# Changing a nanobody against a nucleotidyltransferase domain

The target is a nucleotidyltransferase domain-containing protein from the Terrabacteria group. The site spans strands, helices and neighbouring loops, and mixes hydrophobic and charged side chains.

Target sequence: MNRDHLAAEPVLALLGMRRTLARRLTSALEEWGVQPCHASLFGSASRGDGGTDGDIDVFLVRPPGLDAEAPGWRSDVDALSAAVLRWTGNRAGIAEVSLGDVHRLKRERPPIVENLERDAITLVGIDVHRLFAAAEG

Starting nanobody (VHH): DVQLVESGGGVVQPGGSLRLSCVASGYISSFLGIGWYRQAPGKEREKVAHIWLLGYLDYADSAKGRFTISRDESKNTVYLQMNSLRPEDTAAYYCRAERLNTDKEYWGQGTLVTVSS

Backbone model:
Amino acid sequence: MNRDHLAAEPVLALLGMRRTLARRLTSALEEWGVQPCHASLFGSASRGDGGTDGDIDVFLVRPPGLDAEAPGWRSDVDALSAAVLRWTGNRAGIAEVSLGDVHRLKRERPPIVENLERDAITLVGIDVHRLFAAAEG
Amino acid sequence: DVQLVESGGGVVQPGGSLRLSCVASGYISSFLGIGWYRQAPGKEREKVAHIWLLGYLDYADSAKGRFTISRDESKNTVYLQMNSLRPEDTAAYYCRAERLNTDKEYWGQGTLVTVSS
């Protein structure tokens, strides 16, 4: 039974693609005029109503005080989305949130938080595990 | 200024099905989350099913395998398909939404589901 060779080759190719994509995303993010508090690359095993594109998701946390509609920021986010589409042929899902939204996610701990902790590659800013660490009670 | 209007409740026999709808007015291109809670008489309000950012799903254990939450963005509507209904599913069902970039949450007025012989 030669299952190890078949399973290993597709897994290694997927890991290589993710590592390359992560490097390209990090390089692009480092050129932004305003740096996010956090950006990470992750994929979802279960997106209920929006998961028709491949499992390429970016979790993006705006720095405090930044207007979500600031033109430079919007342009950088749009360019990142366009770049992923050019590189992979698939549209990235970008989950763009504020720090206040992160606090609500920490409190509610929905499955997206567990997915991020399990699967995310931190690209810039606060590491994903520290971002969602429970507050000491 | 987000208003949520539920519909689709009613009376159904055990084993039956219902589909609830929640229409959001003043739609924003994304919520942090939107979904369904329920409250049976004399009990605490509880989560049933919720959709988070990018379509990530969250089901209560009591709903898994029987209920399906879905979203139609073109109609600004969230659905709860309820199958294999049981008497203990009898409750008022409320749509709840959390808006991005604020700590505000919004609730609908509720729609009554009664499962009885």

Residues are numbered sequentially along each chain, not by an antibody scheme. Every structure and every effect on binding here is a computational prediction, and none is measured.

## Mutant 1: Leu32→Ala

Swapping in Leu32→Ala is predicted to leave the nanobody a much weaker binder. In the starting design, this CDR1 leucine rests against Arg104 and Leu105 on a target helix. With alanine, the nanobody has no reliable placement, which suggests that a methyl group is too small to supply that packing.

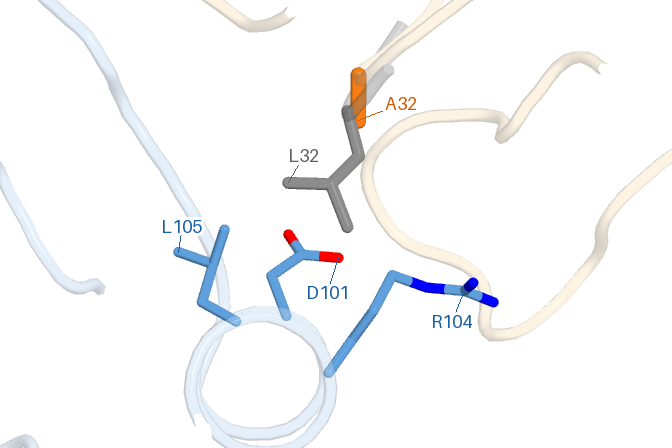
Leu32→Ala, with the old side chain in gray, the new one in orange, and target Asp101, Arg104 and Leu105 in blue. Dashes in these pictures mark polar contacts in a single prediction; the text counts only contacts that most of the models share.

## Mutant 2: Asp58→Tyr

Asp58→Tyr is a probable improvement in predicted binding. Both side chains at this CDR2 position touch target Pro111, but an aromatic face likely suits the nonpolar proline ring better than a carboxylate does. Binder framework residue Lys47 also gains a salt bridge to target Glu108. The change is carried forward.

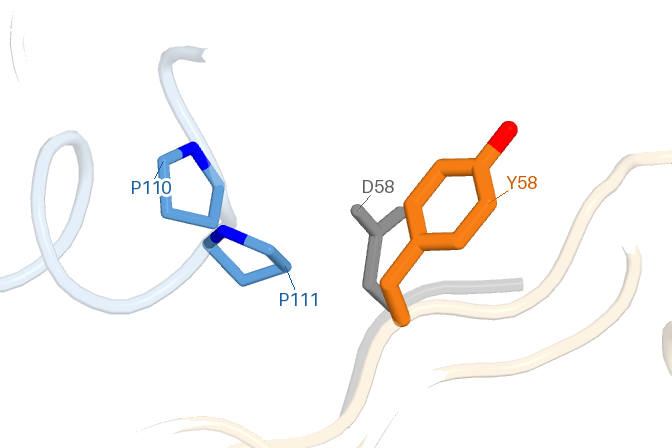
Asp58→Tyr beside target Pro110 and Pro111.

## Mutant 3: Leu54→Val + Arg99→Ile

The Leu54→Val + Arg99→Ile mutant is expected to bind far less tightly than the best design so far. Leu54 in CDR2 lies against target strand residues Asp57, Gly93, Ile94 and Ala95, while Arg99 in CDR3 makes a backbone hydrogen bond to target Arg104. The mutant yields no dependable complex, and this pairing cannot show which change is responsible.

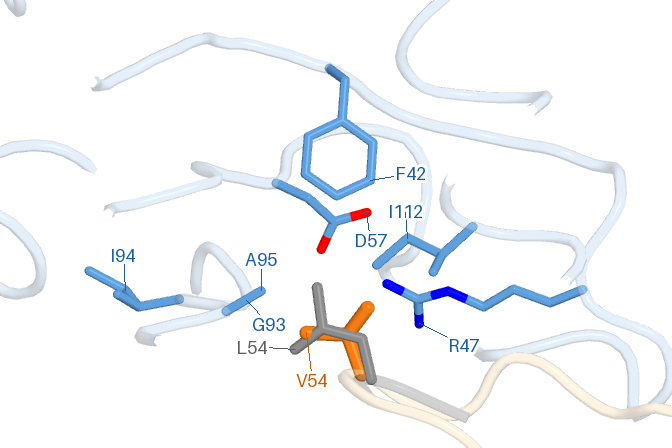
Leu54→Val with target Asp57, Gly93, Ile94 and Ala95.

## Mutant 4: Leu54→Ile + Thr102→Trp

As modelled, the binder bearing Leu54→Ile + Thr102→Trp engages the target far less tightly than the best design so far. Isoleucine moves the branch point of the CDR2 side chain that meets the target strands. Tryptophan adds bulk in CDR3, where Thr102 makes a backbone hydrogen bond to target Arg104. Either could spoil the fit, but the placement is too uncertain to tell.

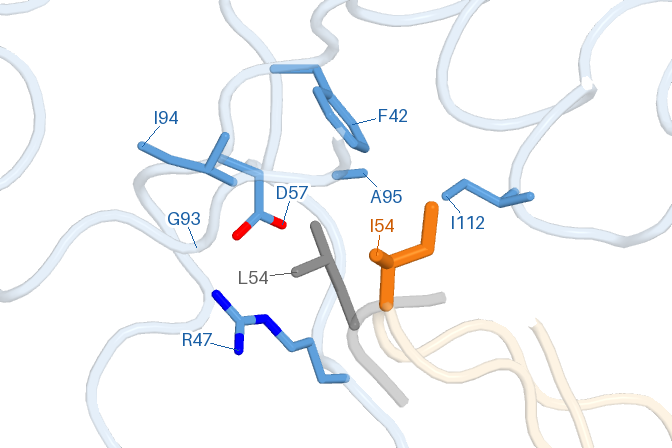
Leu54→Ile, laid onto the earlier design's pose, with target Asp57, Gly93, Ile94 and Ala95.

## Mutant 5: Trp52→Tyr

Consider Trp52→Tyr: it hurts predicted binding. The CDR2 tryptophan lies against target Glu108 and Pro110, whereas tyrosine contacts target Pro110 and Pro111. Losing the contact with Glu108 may be the cost in this background. The best design so far keeps tryptophan.

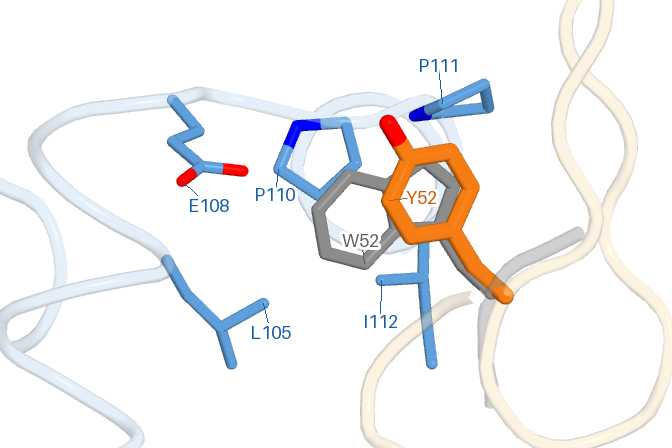
Trp52→Tyr near target Glu108, Pro110 and Pro111.

## Mutant 6: Glu98→Leu

Swapping in Glu98→Leu is predicted to make a stronger binder. The CDR3 glutamate sits close to target Glu108, putting negative charges together. Leucine instead packs against that residue, probably replacing repulsion with useful contact. The change joins Asp58→Tyr in the best design so far.

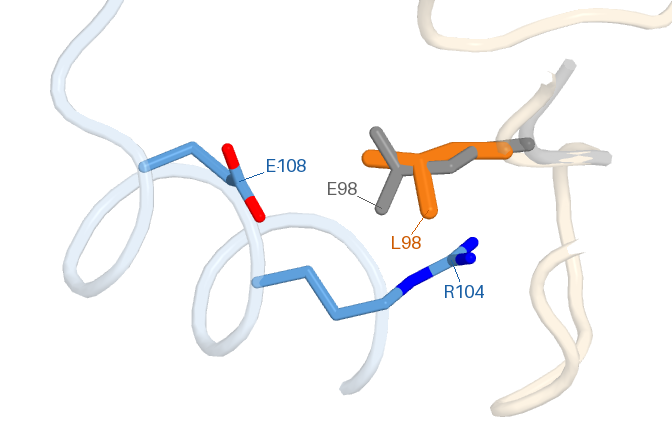
Glu98→Leu with target Arg104 and Glu108.

## Mutant 7: Thr102→Ser

For predicted binding, Thr102→Ser is a probable wash. Either residue at this CDR3 position makes the backbone hydrogen bond to target Arg104, so threonine's extra methyl group appears to add little. Threonine stays.

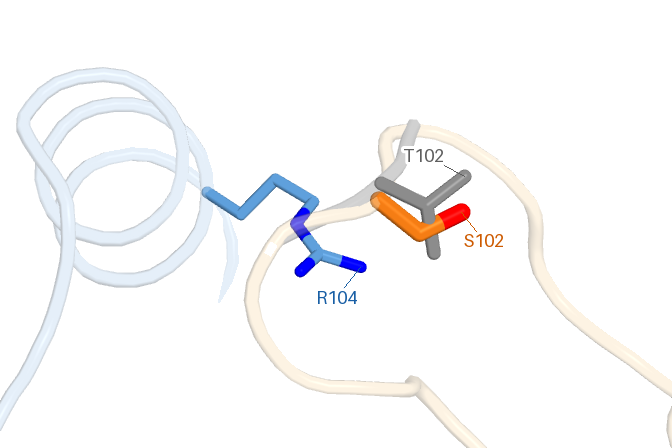
Thr102→Ser next to target Arg104.

## Mutant 8: Tyr58→Trp

The Tyr58→Trp mutant is expected to bind about as well as the best design so far. Both rings rest on target Pro111. Tyrosine may already cover what this small residue offers, and it is retained.

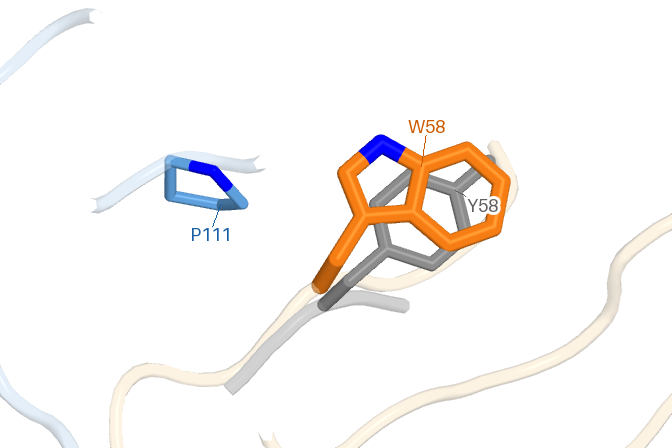
Tyr58→Trp beside target Pro111.

## Mutant 9: Leu32→Gly

The binder bearing Leu32→Gly is computed to hold the target far less tightly than the best design so far. Glycine removes the side chain that meets target Arg104 and Leu105, and no convincing binding arrangement emerges. As with alanine, lost packing is a likely cause, perhaps compounded by a more flexible CDR1.

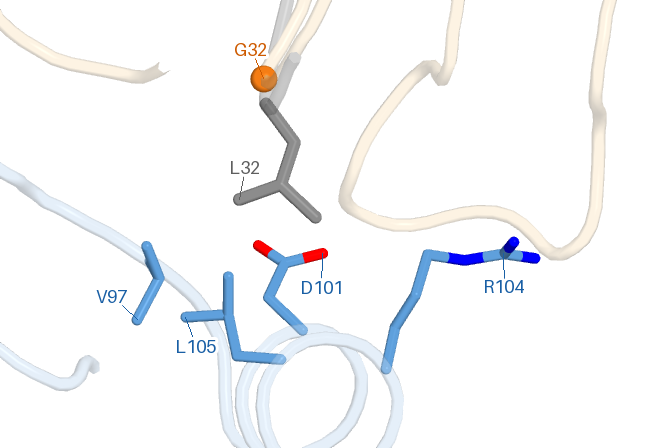
Leu32→Gly with target Val97, Asp101, Arg104 and Leu105.

## Mutant 10: Leu32→Pro

Take Leu32→Pro: it badly hurts predicted binding. Again the nanobody cannot be placed with confidence. Proline is nonpolar, but its ring folds back onto the backbone, so it probably lacks leucine's reach toward target Arg104 and Leu105 and may also distort the loop.

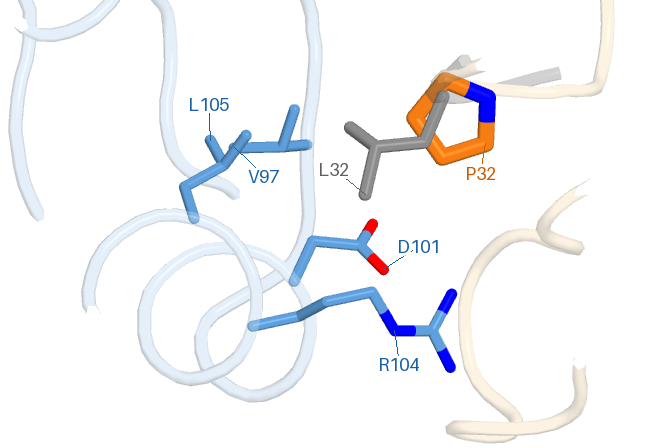
Leu32→Pro with target Val97, Asp101, Arg104 and Leu105.

## Mutant 11: Leu54→Val

Swapping in Leu54→Val alone is predicted to leave a much weaker binder. Valine keeps the backbone hydrogen bond to target Arg47 and the contact with Ala95, but no longer reaches target Asp57, Gly93 or Ile94. Binder Tyr56 also loses its hydrogen bond to target Asp57. New packing by binder Leu32, Trp52 and Leu53 does not compensate.

This change is enough for a large loss without Arg99→Ile. The strand surface seems to prefer leucine's shape to a side chain branched next to the backbone, which would also fit the isoleucine double mutant.

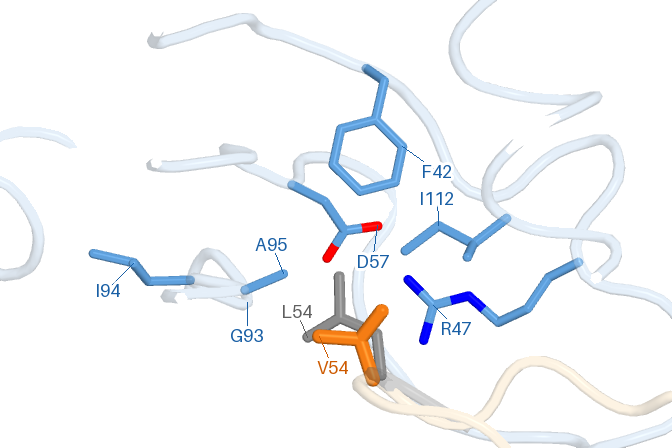
Leu54→Val with target Arg47, Asp57, Gly93, Ile94 and Ala95.

## Mutant 12: Asn101→Glu + Asp103→Glu

Asn101→Glu + Asp103→Glu is a probable impairment of predicted binding. In CDR3, Glu101 turns asparagine's hydrogen bond with target Arg62 into a salt bridge. Binder Glu103 pairs with target Arg107, where aspartate only grazes target Arg104.

However, binder Glu101 keeps its backbone hydrogen bond to target Asp101 and now puts a negative charge beside it. That repulsion may outweigh the salt bridges, though neither change is tested alone. Both are dropped.

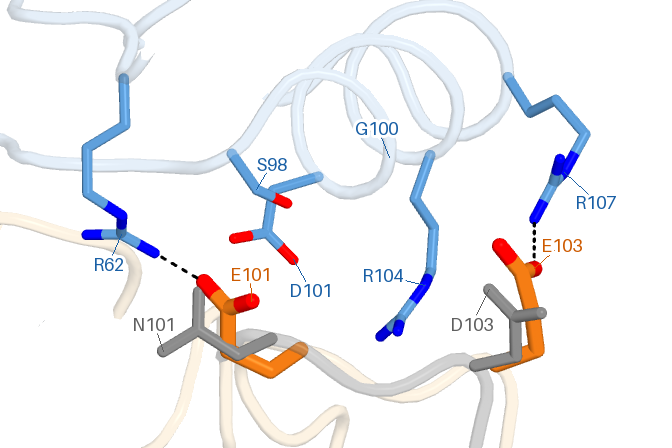
Asn101→Glu + Asp103→Glu with target Arg62, Asp101, Arg104 and Arg107.

## Mutant 13: Leu57→Lys

The Leu57→Lys mutant is expected to bind about as tightly as the best design so far. This CDR2 leucine only brushes target Pro111, while lysine contacts target Gly48 and forms a salt bridge with target Asp49. The cost of desolvating and ordering a flexible lysine may cancel the gain. Leucine stays.

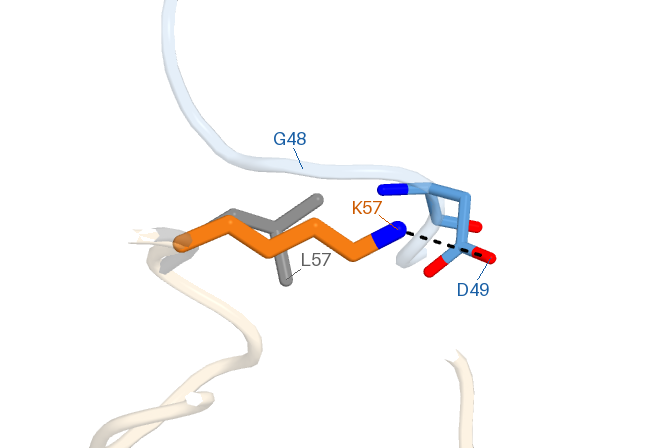
Leu57→Lys near target Gly48 and Asp49.

## Mutant 14: Tyr58→Thr

In the prediction, the binder bearing Tyr58→Thr engages the target less tightly than the best design so far. Threonine still touches target Pro111, but offers a smaller surface. With tyrosine and tryptophan ahead of aspartate and threonine, a broad aromatic face seems to be what counts.

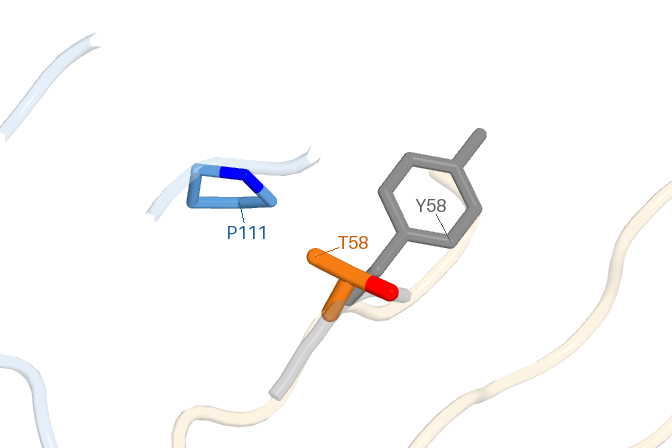
Tyr58→Thr beside target Pro111.

## Mutant 15: Tyr56→Phe

Consider Tyr56→Phe: it leaves predicted binding essentially unchanged. The CDR2 ring keeps its contacts with target Phe42, Arg47, Ile112 and Asn115 and adds Pro111, while the hydrogen bond to target Asp57 disappears. The ring therefore appears to matter more than the hydroxyl. Tyrosine is retained.

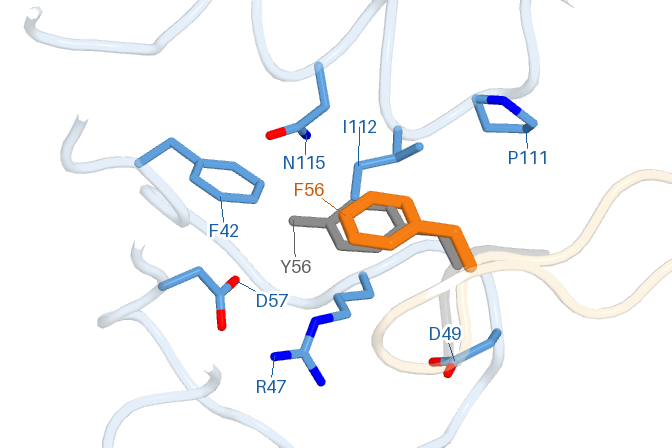
Tyr56→Phe among target Phe42, Arg47, Asp57, Pro111, Ile112 and Asn115.

## Mutant 16: Trp52→Tyr + Gly55→Asn

Swapping in Trp52→Tyr + Gly55→Asn is predicted to give a stronger binder. This time Tyr52 preserves tryptophan's packing against target Glu108 and Pro110, adds Pro111, and hydrogen-bonds to Glu108. Nearby in CDR2, Gly55 skims target Arg47, whereas Asn55 has no lasting target contact. Binder Leu32 trades target Arg104 for Asp101, and binder Lys104 gains a backbone hydrogen bond to target Arg104.

Trp52→Tyr alone is unfavorable in mutant 5, so asparagine might help by shaping the loop. But the background now also includes Glu98→Leu, and the credit cannot be assigned. Both changes are carried forward.

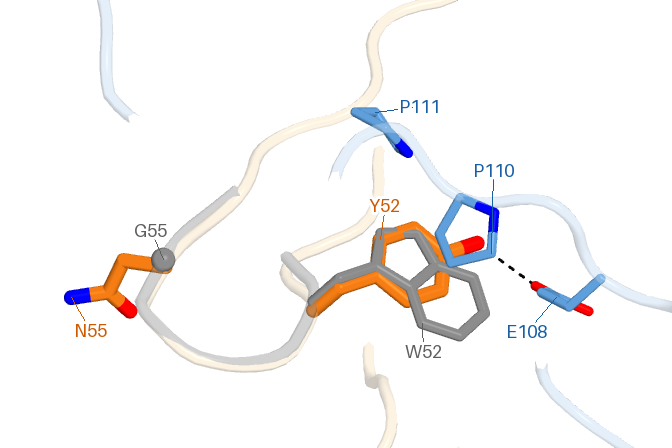
Trp52→Tyr + Gly55→Asn with target Glu108, Pro110 and Pro111.

## Mutant 17: Leu53→Tyr

Leu53→Tyr is a probable impairment of predicted binding, and a large one. At this CDR2 position, tyrosine keeps leucine's contact with target Ala95, reaches Val97 and hydrogen-bonds to the backbone of target Glu96. Yet binder Leu54 loses target Asp57 and Gly93 while gaining Ile112, and binder Leu32 shifts from target Asp101 back to Arg104. The larger ring may gain its contacts by unseating Leu54. The change is dropped.

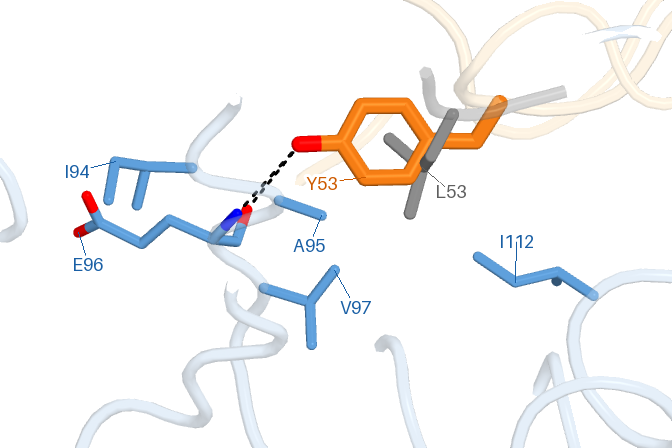
Leu53→Tyr with target Ile94, Ala95, Glu96, Val97 and Ile112.

## Trp52→Tyr + Gly55→Asn + Asp58→Tyr + Glu98→Leu

The best design overall is mutant 16, which carries these four changes. It is predicted to bind far better than the starting nanobody, and its interface is modelled with confidence.

Final sequence: DVQLVESGGGVVQPGGSLRLSCVASGYISSFLGIGWYRQAPGKEREKVAHIYLLNYLYYADSAKGRFTISRDESKNTVYLQMNSLRPEDTAAYYCRALRLNTDKEYWGQGTLVTVSS

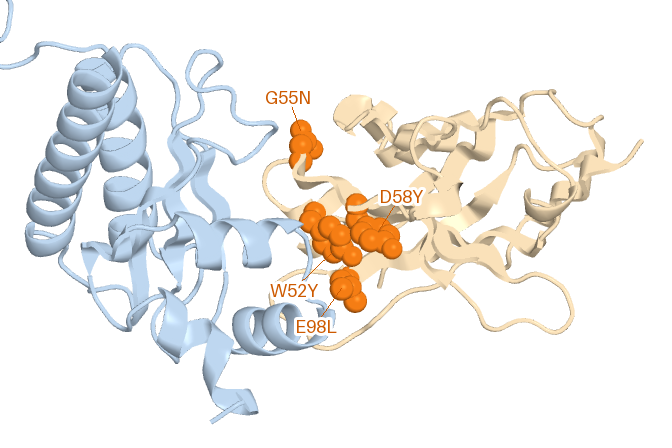
The whole final complex, with the target in pale blue, the binder in pale orange, and side chains that differ from the start as orange spheres.

## What this target wants from a binder

The predictions favor leucine at binder position 32, against the target helix bearing Leu105, and at position 54, against the target strands around Asp57 and Gly93 to Ala95. They also favor aromatic rings in CDR2: tyrosine or phenylalanine at 56, near target Phe42 and Ile112, and tyrosine or tryptophan at 58, over target Pro111. Tyrosine at binder position 52 comes out ahead of tryptophan only in the design that also has Asn55 and Leu98.

Around target Glu108, the favored arrangement is an uncharged leucine at binder position 98, with salt bridges from binder Lys47 and Arg96. CDR3 also makes backbone hydrogen bonds to target Asp101 and Arg104, and threonine or serine serves about equally at binder position 102.

The predictions argue against small residues or proline at binder position 32, valine at 54, a bulky tyrosine at 53, and probably acidic side chains close to target Glu108 or Asp101. An added salt bridge or hydrogen bond does not ensure better predicted binding, especially if it brings like charges together or disturbs the leucine packing.